The target is ribosome-binding factor A from Chlamydiota.

Target sequence: MQRKRIKRLNSLLKEVLADVVMKEVKDPRLAPLVTVTNVNISNDLHHAKVYVSIIGNDKEKRETLEALESGAGFIAISASKKVTMRYFPALIFKLDTTVEEQMKVDSLIEKIHREDEKRQTDNHS

Starting binder: GFAARLAASRARFAEILLIDDPARFDDAFWPLYDAVEDAIYELEDVIEESGGGSPEDRRLYREFEALKERMEEANHEAKRRWAQ

A model of the two together, with the target as the first chain:
Amino acid sequence: MQRKRIKRLNSLLKEVLADVVMKEVKDPRLAPLVTVTNVNISNDLHHAKVYVSIIGNDKEKRETLEALESGAGFIAISASKKVTMRYFPALIFKLDTTVEEQMKVDSLIEKIHREDEKRQTDNHS
Amino acid sequence: GFAARLAASRARFAEILLIDDPARFDDAFWPLYDAVEDAIYELEDVIEESGGGSPEDRRLYREFEALKERMEEANHEAKRRWAQ
């Protein structure tokens, strides 16, 4: 029960926080492409680690994280109005580099699929 | 069973809707909300373990989900009203 509740809260917060960050955070330090990729709420529900993917150089990534941390209270208040939770967790923003690694793998897979399609089309059986 | 729990939850929810004090509303609302979520998770397990569940299990699951949504809407409406 608690594990399923945590899983559901993580999914809900991911959706809501993505919306709040996209629509309501106006800090000029934010990179243009910021994605909430994962949320990990603590078992006592007091804290939530919010993983974000940021497209940009290292400086732009750090500045974006600083903007999110500076706005964490505002983000929490905005998000709390869009969910059904008795107490809203404190937000801790973390950089997620997995999306960059995934994009490299996806590019390789796409090249492989194009090569396979050429072979199948040439054989036609 | 789940049918009795659903009926009890609906009756309790109707009682909670009459509470006009924010603190008393919260103290009643959140235990029921958690119990409704627990029923949903238990039904998910039953449905998964039985390879899709019976039609009654699936119906009860949908009805608990609908109750949860109504509770969420009512909670938001109550909070808006009290915020003035």
């Amino acid at each position: 029960m608690q594990r399923k509740r945590i899983k559901r809260l993580n999914s809900l917060l991911k959706e809501v926080l993505a919306d709040v960050v996209m629509k309501e955070v106006k800090d000029p330090r934010l990179a243009p492409l910021v994605t909430v990729t994962n949320v990990n709420i603590s078992n006592d529900l007091h804290h939530a680690k919010v993983y974000v993917s940021i497209i940009g150089n290292d400086k732009e990534k750090r500045e974006t994280l600083e903007a999110l941390e500076s706005g964490a209270g505002f983000i929490a208040i905005s998000a709390s109005k869009k969910v059904t939770m008795r107490y809203f967790p404190a937000l801790i923003f973390k950089l997620d580099t997995t999306v960059e690694e995934q994009m490299k793998v996806d590019s390789l897979i796409e090249k492989i699929h194009r090569e396979d399609e050429k072979r199948q089309t040439d054989n036609h059986s | 069973g789940f049918a009795a729990r659903l009926a009890a939850s609906r009756a309790r929810f109707a009682e909670i809707l009459l509470i006009d004090d924010p603190a008393r509303f919260d103290d009643a609302f959140w235990p029921l909300y958690d119990a409704v979520e627990d029923a949903i998770y238990e039904l998910e397990d039953v449905i998964e373990e039985s390879g899709g569940g019976s039609p009654e299990d699936r119906r009860l699951y949908r009805e608990f989900e609908a109750l949860k949504e109504r509770m969420e809407e009512a909670n938001h409406e109550a909070k808006r009203r009290w915020a003035q």

All structures and binding effects described here are predicted by computation, and none has been measured.

## Mutant 1: E65→Q

E65→Q removes a negative charge from the binder's helix 3, at a position with no lasting target contact. The mutant ranks about level with the starting design, which remains the reference. Glutamine makes no lasting contact either, so the charge probably contributes little.

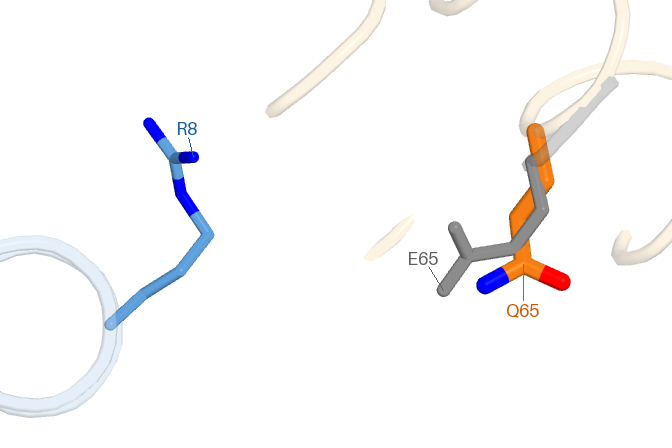
E65→Q near target R8, with the old side chain in gray, the new one in orange and the target in blue. Here and below, any dashes link polar atoms that lie close in one sampled model; some don't hold up in repeat predictions, and the text doesn't count them.

## Mutant 2: D34→A/E72→L

D34→A/E72→L replaces two acidic residues. D34, in helix 2, lies against target R5, forming a salt bridge and a backbone hydrogen bond with it, while E72, in helix 3, rests on target T84. The predicted loss is large, and the pair is dropped.

The complex can no longer be modelled with confidence, so there are no new contacts to read. Removing acids from a surface that faces a basic patch is a plausible cause, but the loss cannot be assigned to either substitution.

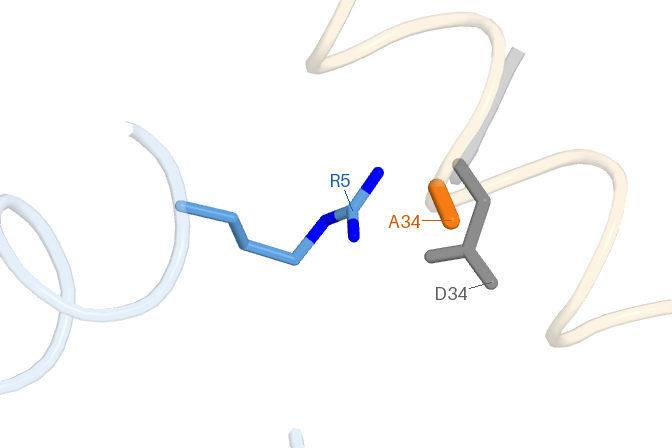
The D34→A substitution with target R5.

## Mutant 3: Y33→F

Y33→F takes the hydroxyl off a helix 2 ring that sits against target T84. The ranking is essentially unchanged, and the reference stays. Phenylalanine keeps the T84 contact, which suggests that the ring does the work. Binder E44 also picks up a salt bridge to target R8, without evident benefit.

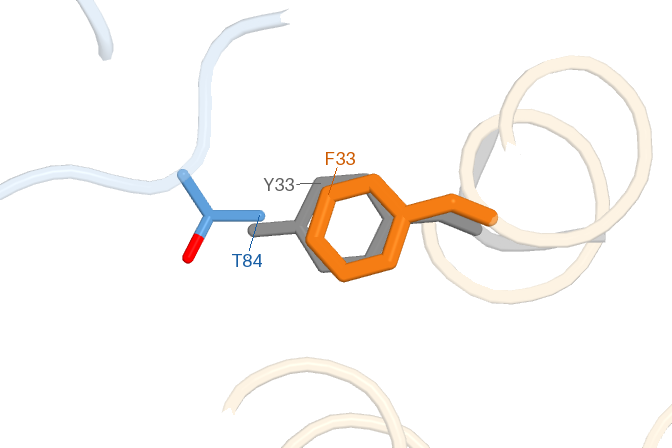
Y33→F beside target T84.

## Mutant 4: Y41→W

Y41→W enlarges a helix 2 residue that lies against target M1, K4, R5 and R8. This mutant ranks far lower and is discarded. No reliable bound arrangement emerges. Tyrosine can cover the nonpolar stems of lysine and arginine while offering a hydroxyl, and the bulkier, differently shaped indole may not fit among them.

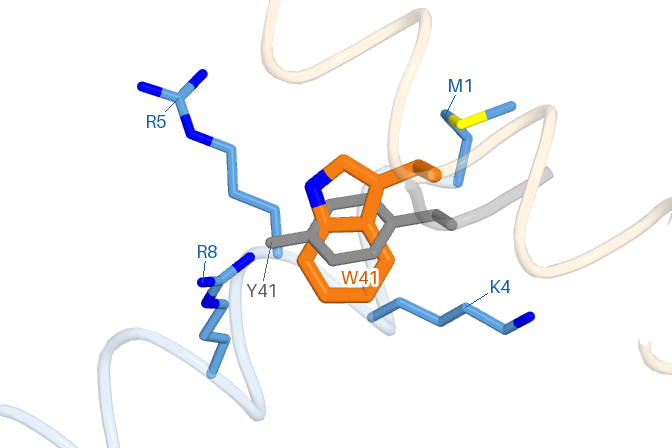
Y41→W with target M1, K4, R5 and R8.

## Mutant 5: D45→V

D45→V puts a nonpolar side chain in place of a helix 2 aspartate that forms a salt bridge with target K4. The result is a predicted loss, so D45 stays. Valine has no persistent contact with the target, and the missing charge pair is the likely cost. Its branched shape also tends to suit helices poorly.

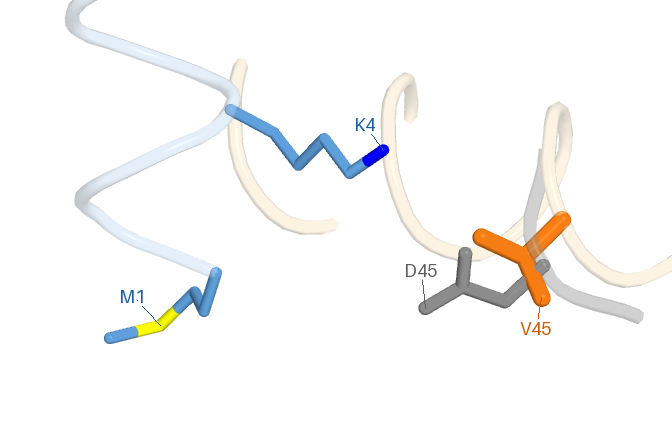
D45→V near target M1 and K4.

## Mutant 6: K68→F

K68→F replaces a helix 3 lysine whose positive charge sits close to that of target R8. The mutant ranks higher and becomes the reference.

F68 lies against R8, so the substitution probably both relieves repulsion and supplies a flat face suited to arginine. Helix 2 of the binder gains contacts too: E37 settles against target R5, Y41 hydrogen-bonds to the backbone of target K4, and E44 forms a salt bridge with that lysine.

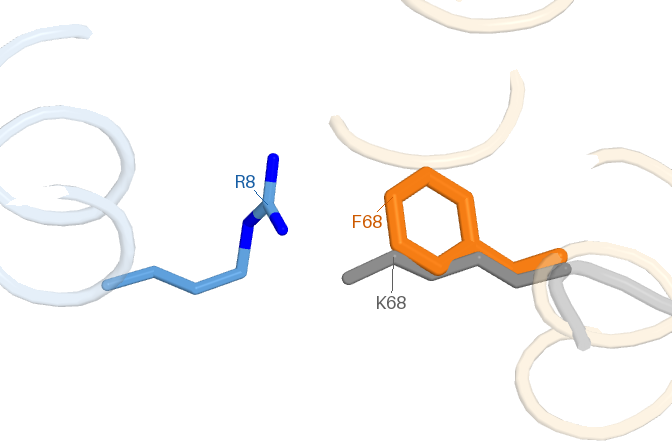
K68→F next to target R8.

## Mutant 7: E42→Q/E44→A

E42→Q/E44→A removes two charges from helix 2, where E42 touches target M1 and E44 pairs with target K4. There is no appreciable change in rank, and neither substitution is kept. Q42 still touches M1, while A44 loses contact with the target. The E44 salt bridge seems dispensable, perhaps because binder D45 also pairs with K4.

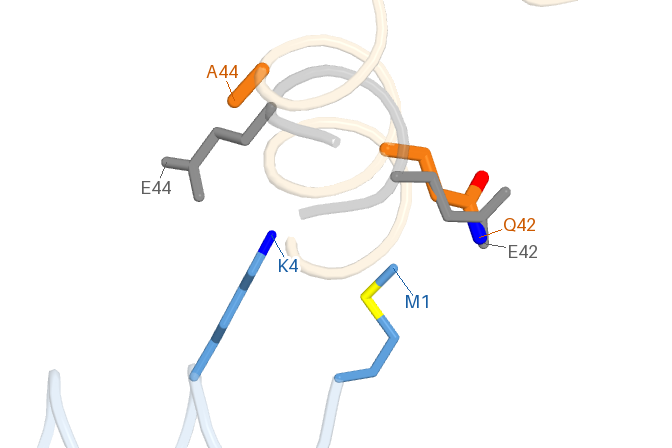
E42→Q/E44→A with target M1 and K4.

## Mutant 8: H76→L

H76→L alters a helix 3 histidine that, in the current reference, only grazes target K81. The mutant comes out about even, leaving the reference as it is.

Leucine nestles against target K82 and V83. Binder E72 gains a backbone hydrogen bond with target T84, and binder N75 both touches and hydrogen-bonds to that threonine. Meanwhile, helix 2 loses the salt bridge from D27 to target R86 and the backbone hydrogen bonds linking D34 to target R5 and Y41 to target K4. These changes may roughly cancel.

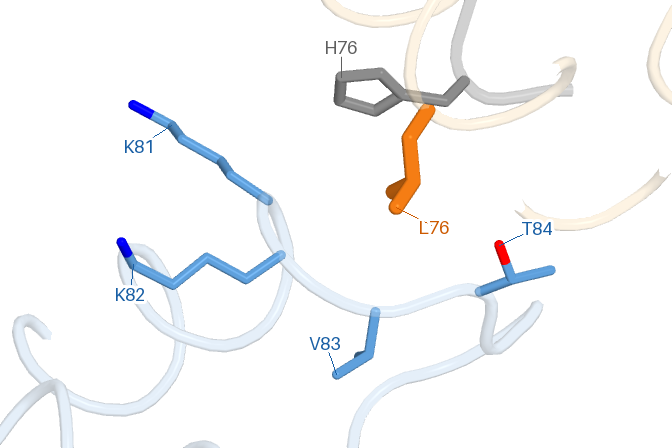
H76→L with target K81, K82, V83 and T84.

## Mutant 9: Y33→F/H76→L

Y33→F/H76→L combines substitutions at the ring resting on target T84 and the histidine at the edge of target K81. Together they give a predicted gain, and both enter the reference.

F33 stays on T84, L76 meets target K82 and V83, and binder E72 and N75 make the same new T84 contacts as in mutant 8. The D27 salt bridge and Y41 hydrogen bond are again lost, but the D34 backbone bond to target R5 survives. A less polar surround for target V83 and T84 may help, though the contacts do not fully explain the gain. Each substitution was neutral alone, with the caveat that Y33→F was tried before F68 was present.

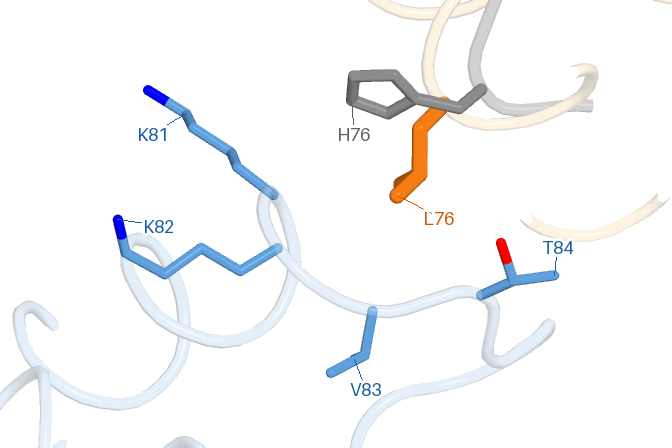
The H76→L substitution with target K81, K82, V83 and T84.

## Mutant 10: Y61→H

Y61→H puts a smaller, more polar ring at a helix 3 position that has no sustained target contact. The ranking holds steady, and Y61 is retained. Histidine does not engage the target either, which probably explains the indifference.

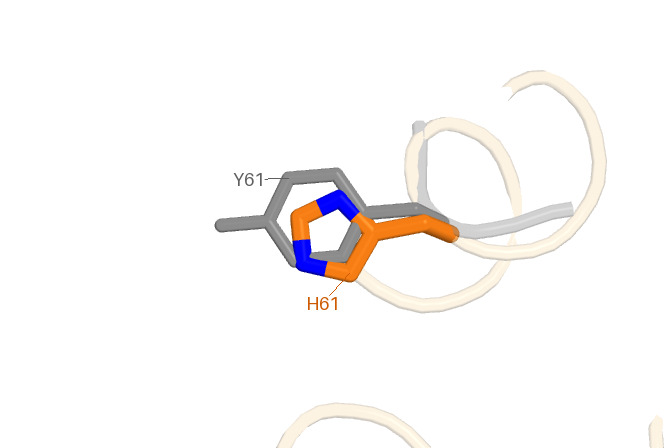
Y61→H, with no target residue near enough to show.

## Mutant 11: K79→R

K79→R exchanges a helix 3 lysine, free of stable target contacts, for another basic residue. Neither a gain nor a loss is predicted, so the reference stands. Although target residues 80 to 85 run nearby, arginine finds no steady partner among them.

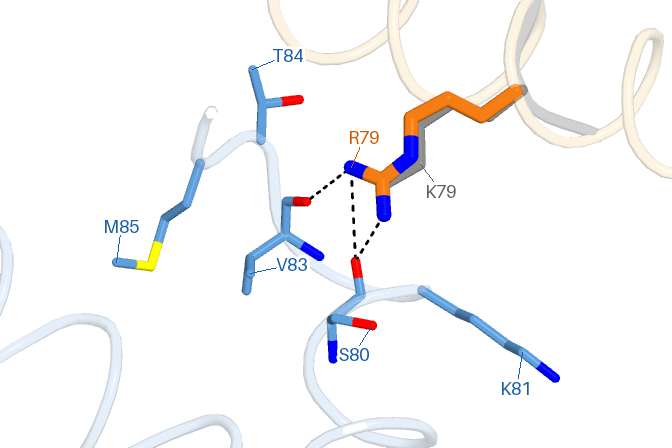
K79→R near target S80, K81, V83, T84 and M85.

## Mutant 12: E48→Q

E48→Q neutralizes a helix 2 glutamate with no regular target partner. The mutant ranks alongside the reference and is not carried forward. Glutamine is also unengaged, suggesting that an acid in the vicinity of target K4 adds little here without pairing with it.

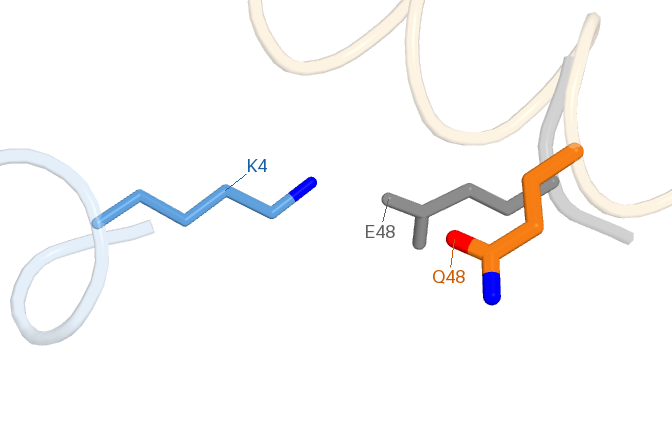
E48→Q near target K4.

## Mutant 13: Y41→D/E72→S

Y41→D/E72→S shortens a side chain on each contacting helix. In this reference Y41 lies against target M1, K4 and R5. E72 forms a salt bridge with target R8, rests on target T84 and shares a backbone hydrogen bond with it. The mutant ranks lower and is set aside.

D41 still touches M1 and K4, makes a backbone hydrogen bond with K4 and pairs with R8, but no longer covers R5. S72 hydrogen-bonds to T84 while giving up the packing and the salt bridge. Binder E44 gains a salt bridge to R8, and binder F68 loses contact with it. The new charge pairs apparently fail to make up for what is lost, although the two substitutions cannot be judged separately.

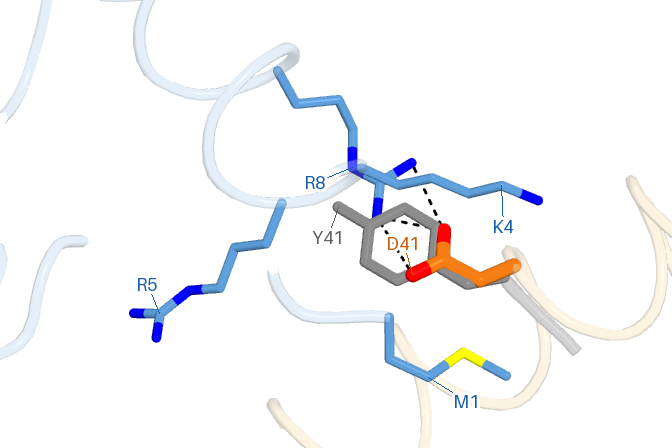
The Y41→D substitution with target M1, K4, R5 and R8.

## Mutant 14: W30→F

W30→F reduces the size of a helix 2 ring that lies along target T84, M85 and R86. A predicted gain follows, making this mutant the reference.

Phenylalanine reaches the same target residues. Binder D27 recovers its salt bridge to R86, while binder E72 loses its own to target R8. The smaller ring may fit this loop better and leave R86 freer to meet D27.

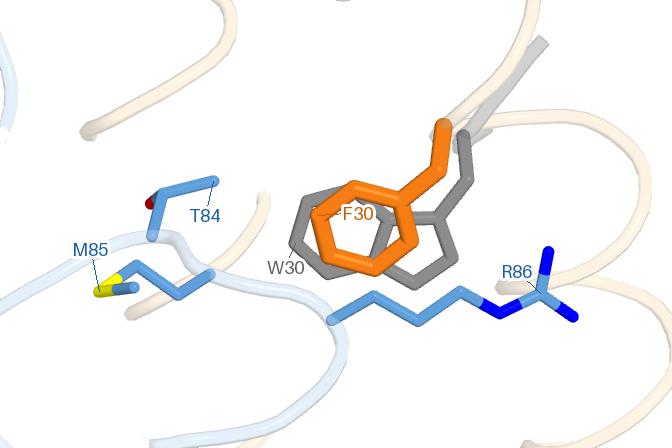
W30→F against target T84, M85 and R86.

## Mutant 15: S54→T

S54→T adds a methyl group to a binder loop residue that has no ongoing target contact. The rank barely moves, and serine stays. Threonine is likewise clear of the target, and the loop appears to tolerate either.

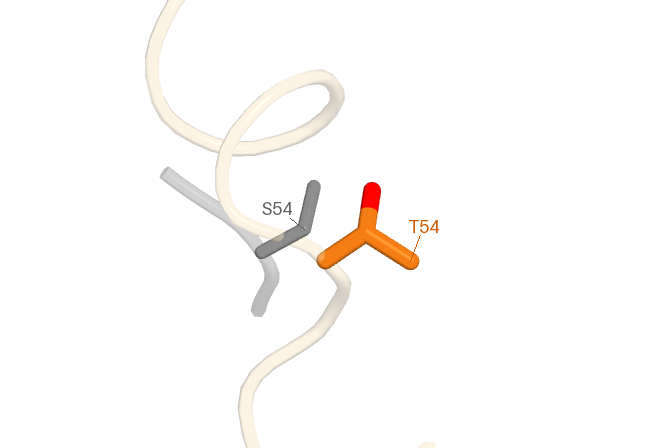
S54→T, with no target residue within drawing range.

## Mutant 16: D57→E

D57→E lengthens an acidic side chain in helix 3 that does not engage the target. The outcome is a near tie, with no change of reference. The charge is preserved, and the extra reach brings no contact.

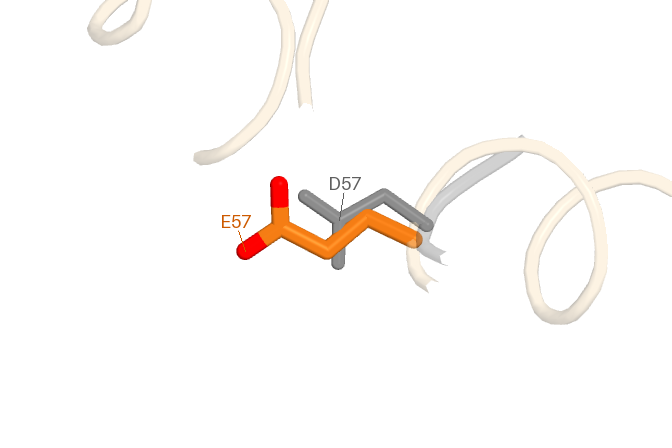
D57→E, too far from the target for any of its residues to appear.

## Mutant 17: E49→A

E49→A trims a helix 2 glutamate that lacks a consistent target contact. The mutant ranks much the same and is not adopted. Alanine suits helices and also stays off the target, so little seems to depend on this acid.

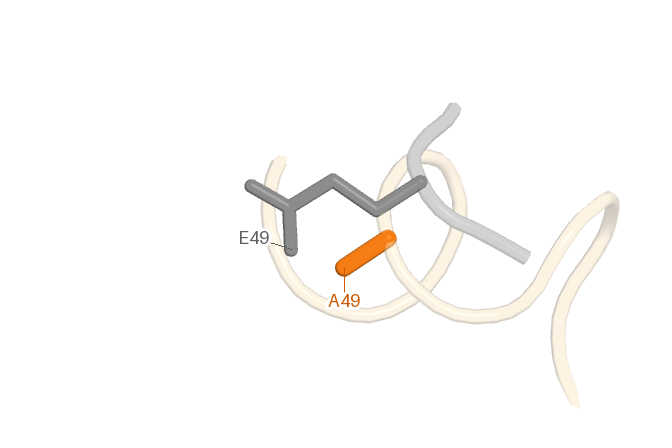
E49→A, with no target residue close enough to include.

## Mutant 18: A35→G/N75→S

A35→G/N75→S changes a helix 2 alanine with no steady target contact and a helix 3 asparagine that touches and hydrogen-bonds to target T84. The predicted effect is negligible, and the reference is unchanged.

G35 stays out of the interface, while S75 keeps both interactions with T84. Binder K79 gains hydrogen bonds to the backbone of target S80 and V83, with no net benefit. A small polar side chain appears sufficient at position 75.

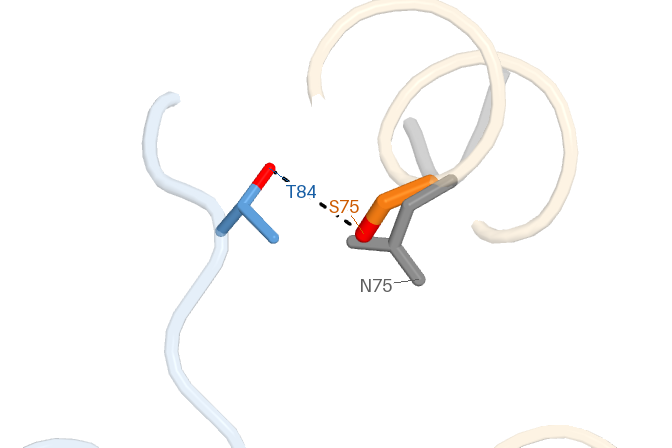
The N75→S substitution beside target T84.

## Mutant 19: S54→T/N75→T

S54→T/N75→T places threonine at the noncontacting loop position and at the helix 3 position that touches and hydrogen-bonds to target T84. It ranks lower than the reference and is dropped.

T54 remains clear of the target, T75 keeps both T84 interactions, and binder K79 again bonds to the backbone of target S80 and V83. The contacts therefore do not explain the loss. Since S54→T alone was neutral, N75→T is the likelier cause. Threonine, unlike asparagine and serine, branches at its first side-chain carbon and may sit awkwardly in this helix.

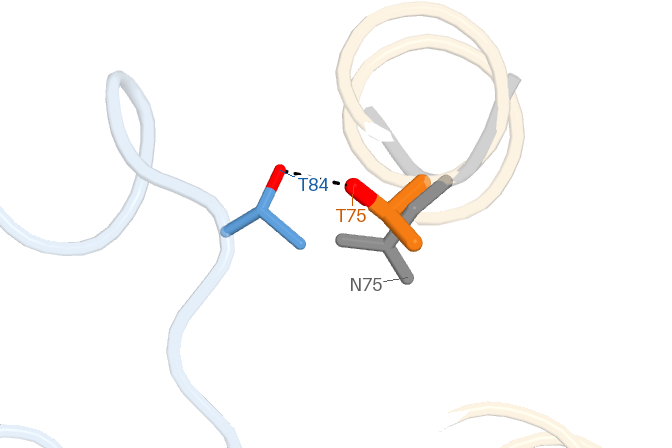
The N75→T substitution beside target T84.

## What the target wants from a binder

The best design overall is mutant 14, carrying W30→F/Y33→F/K68→F/H76→L. It ranks far higher than the starting design, and its interface is predicted with confidence.

Final binder: GFAARLAASRARFAEILLIDDPARFDDAFFPLFDAVEDAIYELEDVIEESGGGSPEDRRLYREFEALFERMEEANLEAKRRWAQ

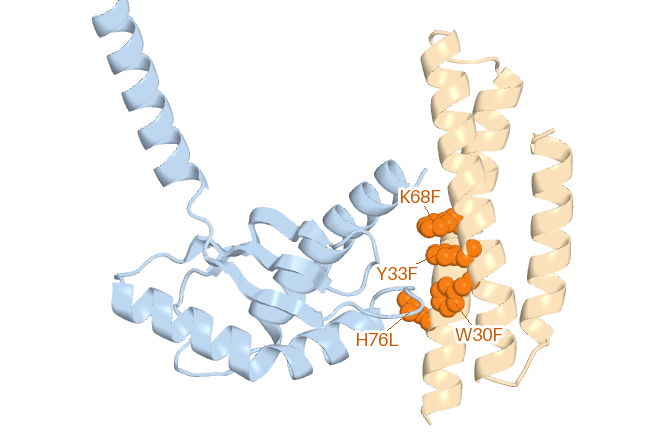
The final complex, with the target in pale blue, the binder in pale orange and side chains that differ from the start as orange spheres.

At the target's basic N-terminal stretch, the predictions favor acids interspersed with aromatic rings. Binder E37 and D38 pair with target R5, which D34 also hydrogen-bonds, and E37 pairs with target R8 as well. Binder E44 and D45 pair with target K4, with D45 appearing the more important. Tyrosine at binder position 41 covers target M1, K4 and R5, and phenylalanine at 68 is preferred over lysine beside target R8.

Along target residues 82 to 86, the predictions favor moderately sized nonpolar side chains with polar partners alongside. Binder F29, F30 and F33 gather around target T84, F30 extends to M85 and R86, and L76 meets K82 and V83. The support for F33 and L76 comes from their combination. Binder D27 pairs with target R86, while E72 and N75 hydrogen-bond with target T84, a role that serine also appears to fill at 75.

The predictions argue against a positive charge at binder position 68, tryptophan at 30 and especially at 41, valine at 45 and probably threonine at 75. D34→A/E72→L and Y41→D/E72→S are unfavorable as pairs. Single substitutions at positions without steady target contacts (48, 49, 54, 57, 61, 65 and 79) make little predicted difference.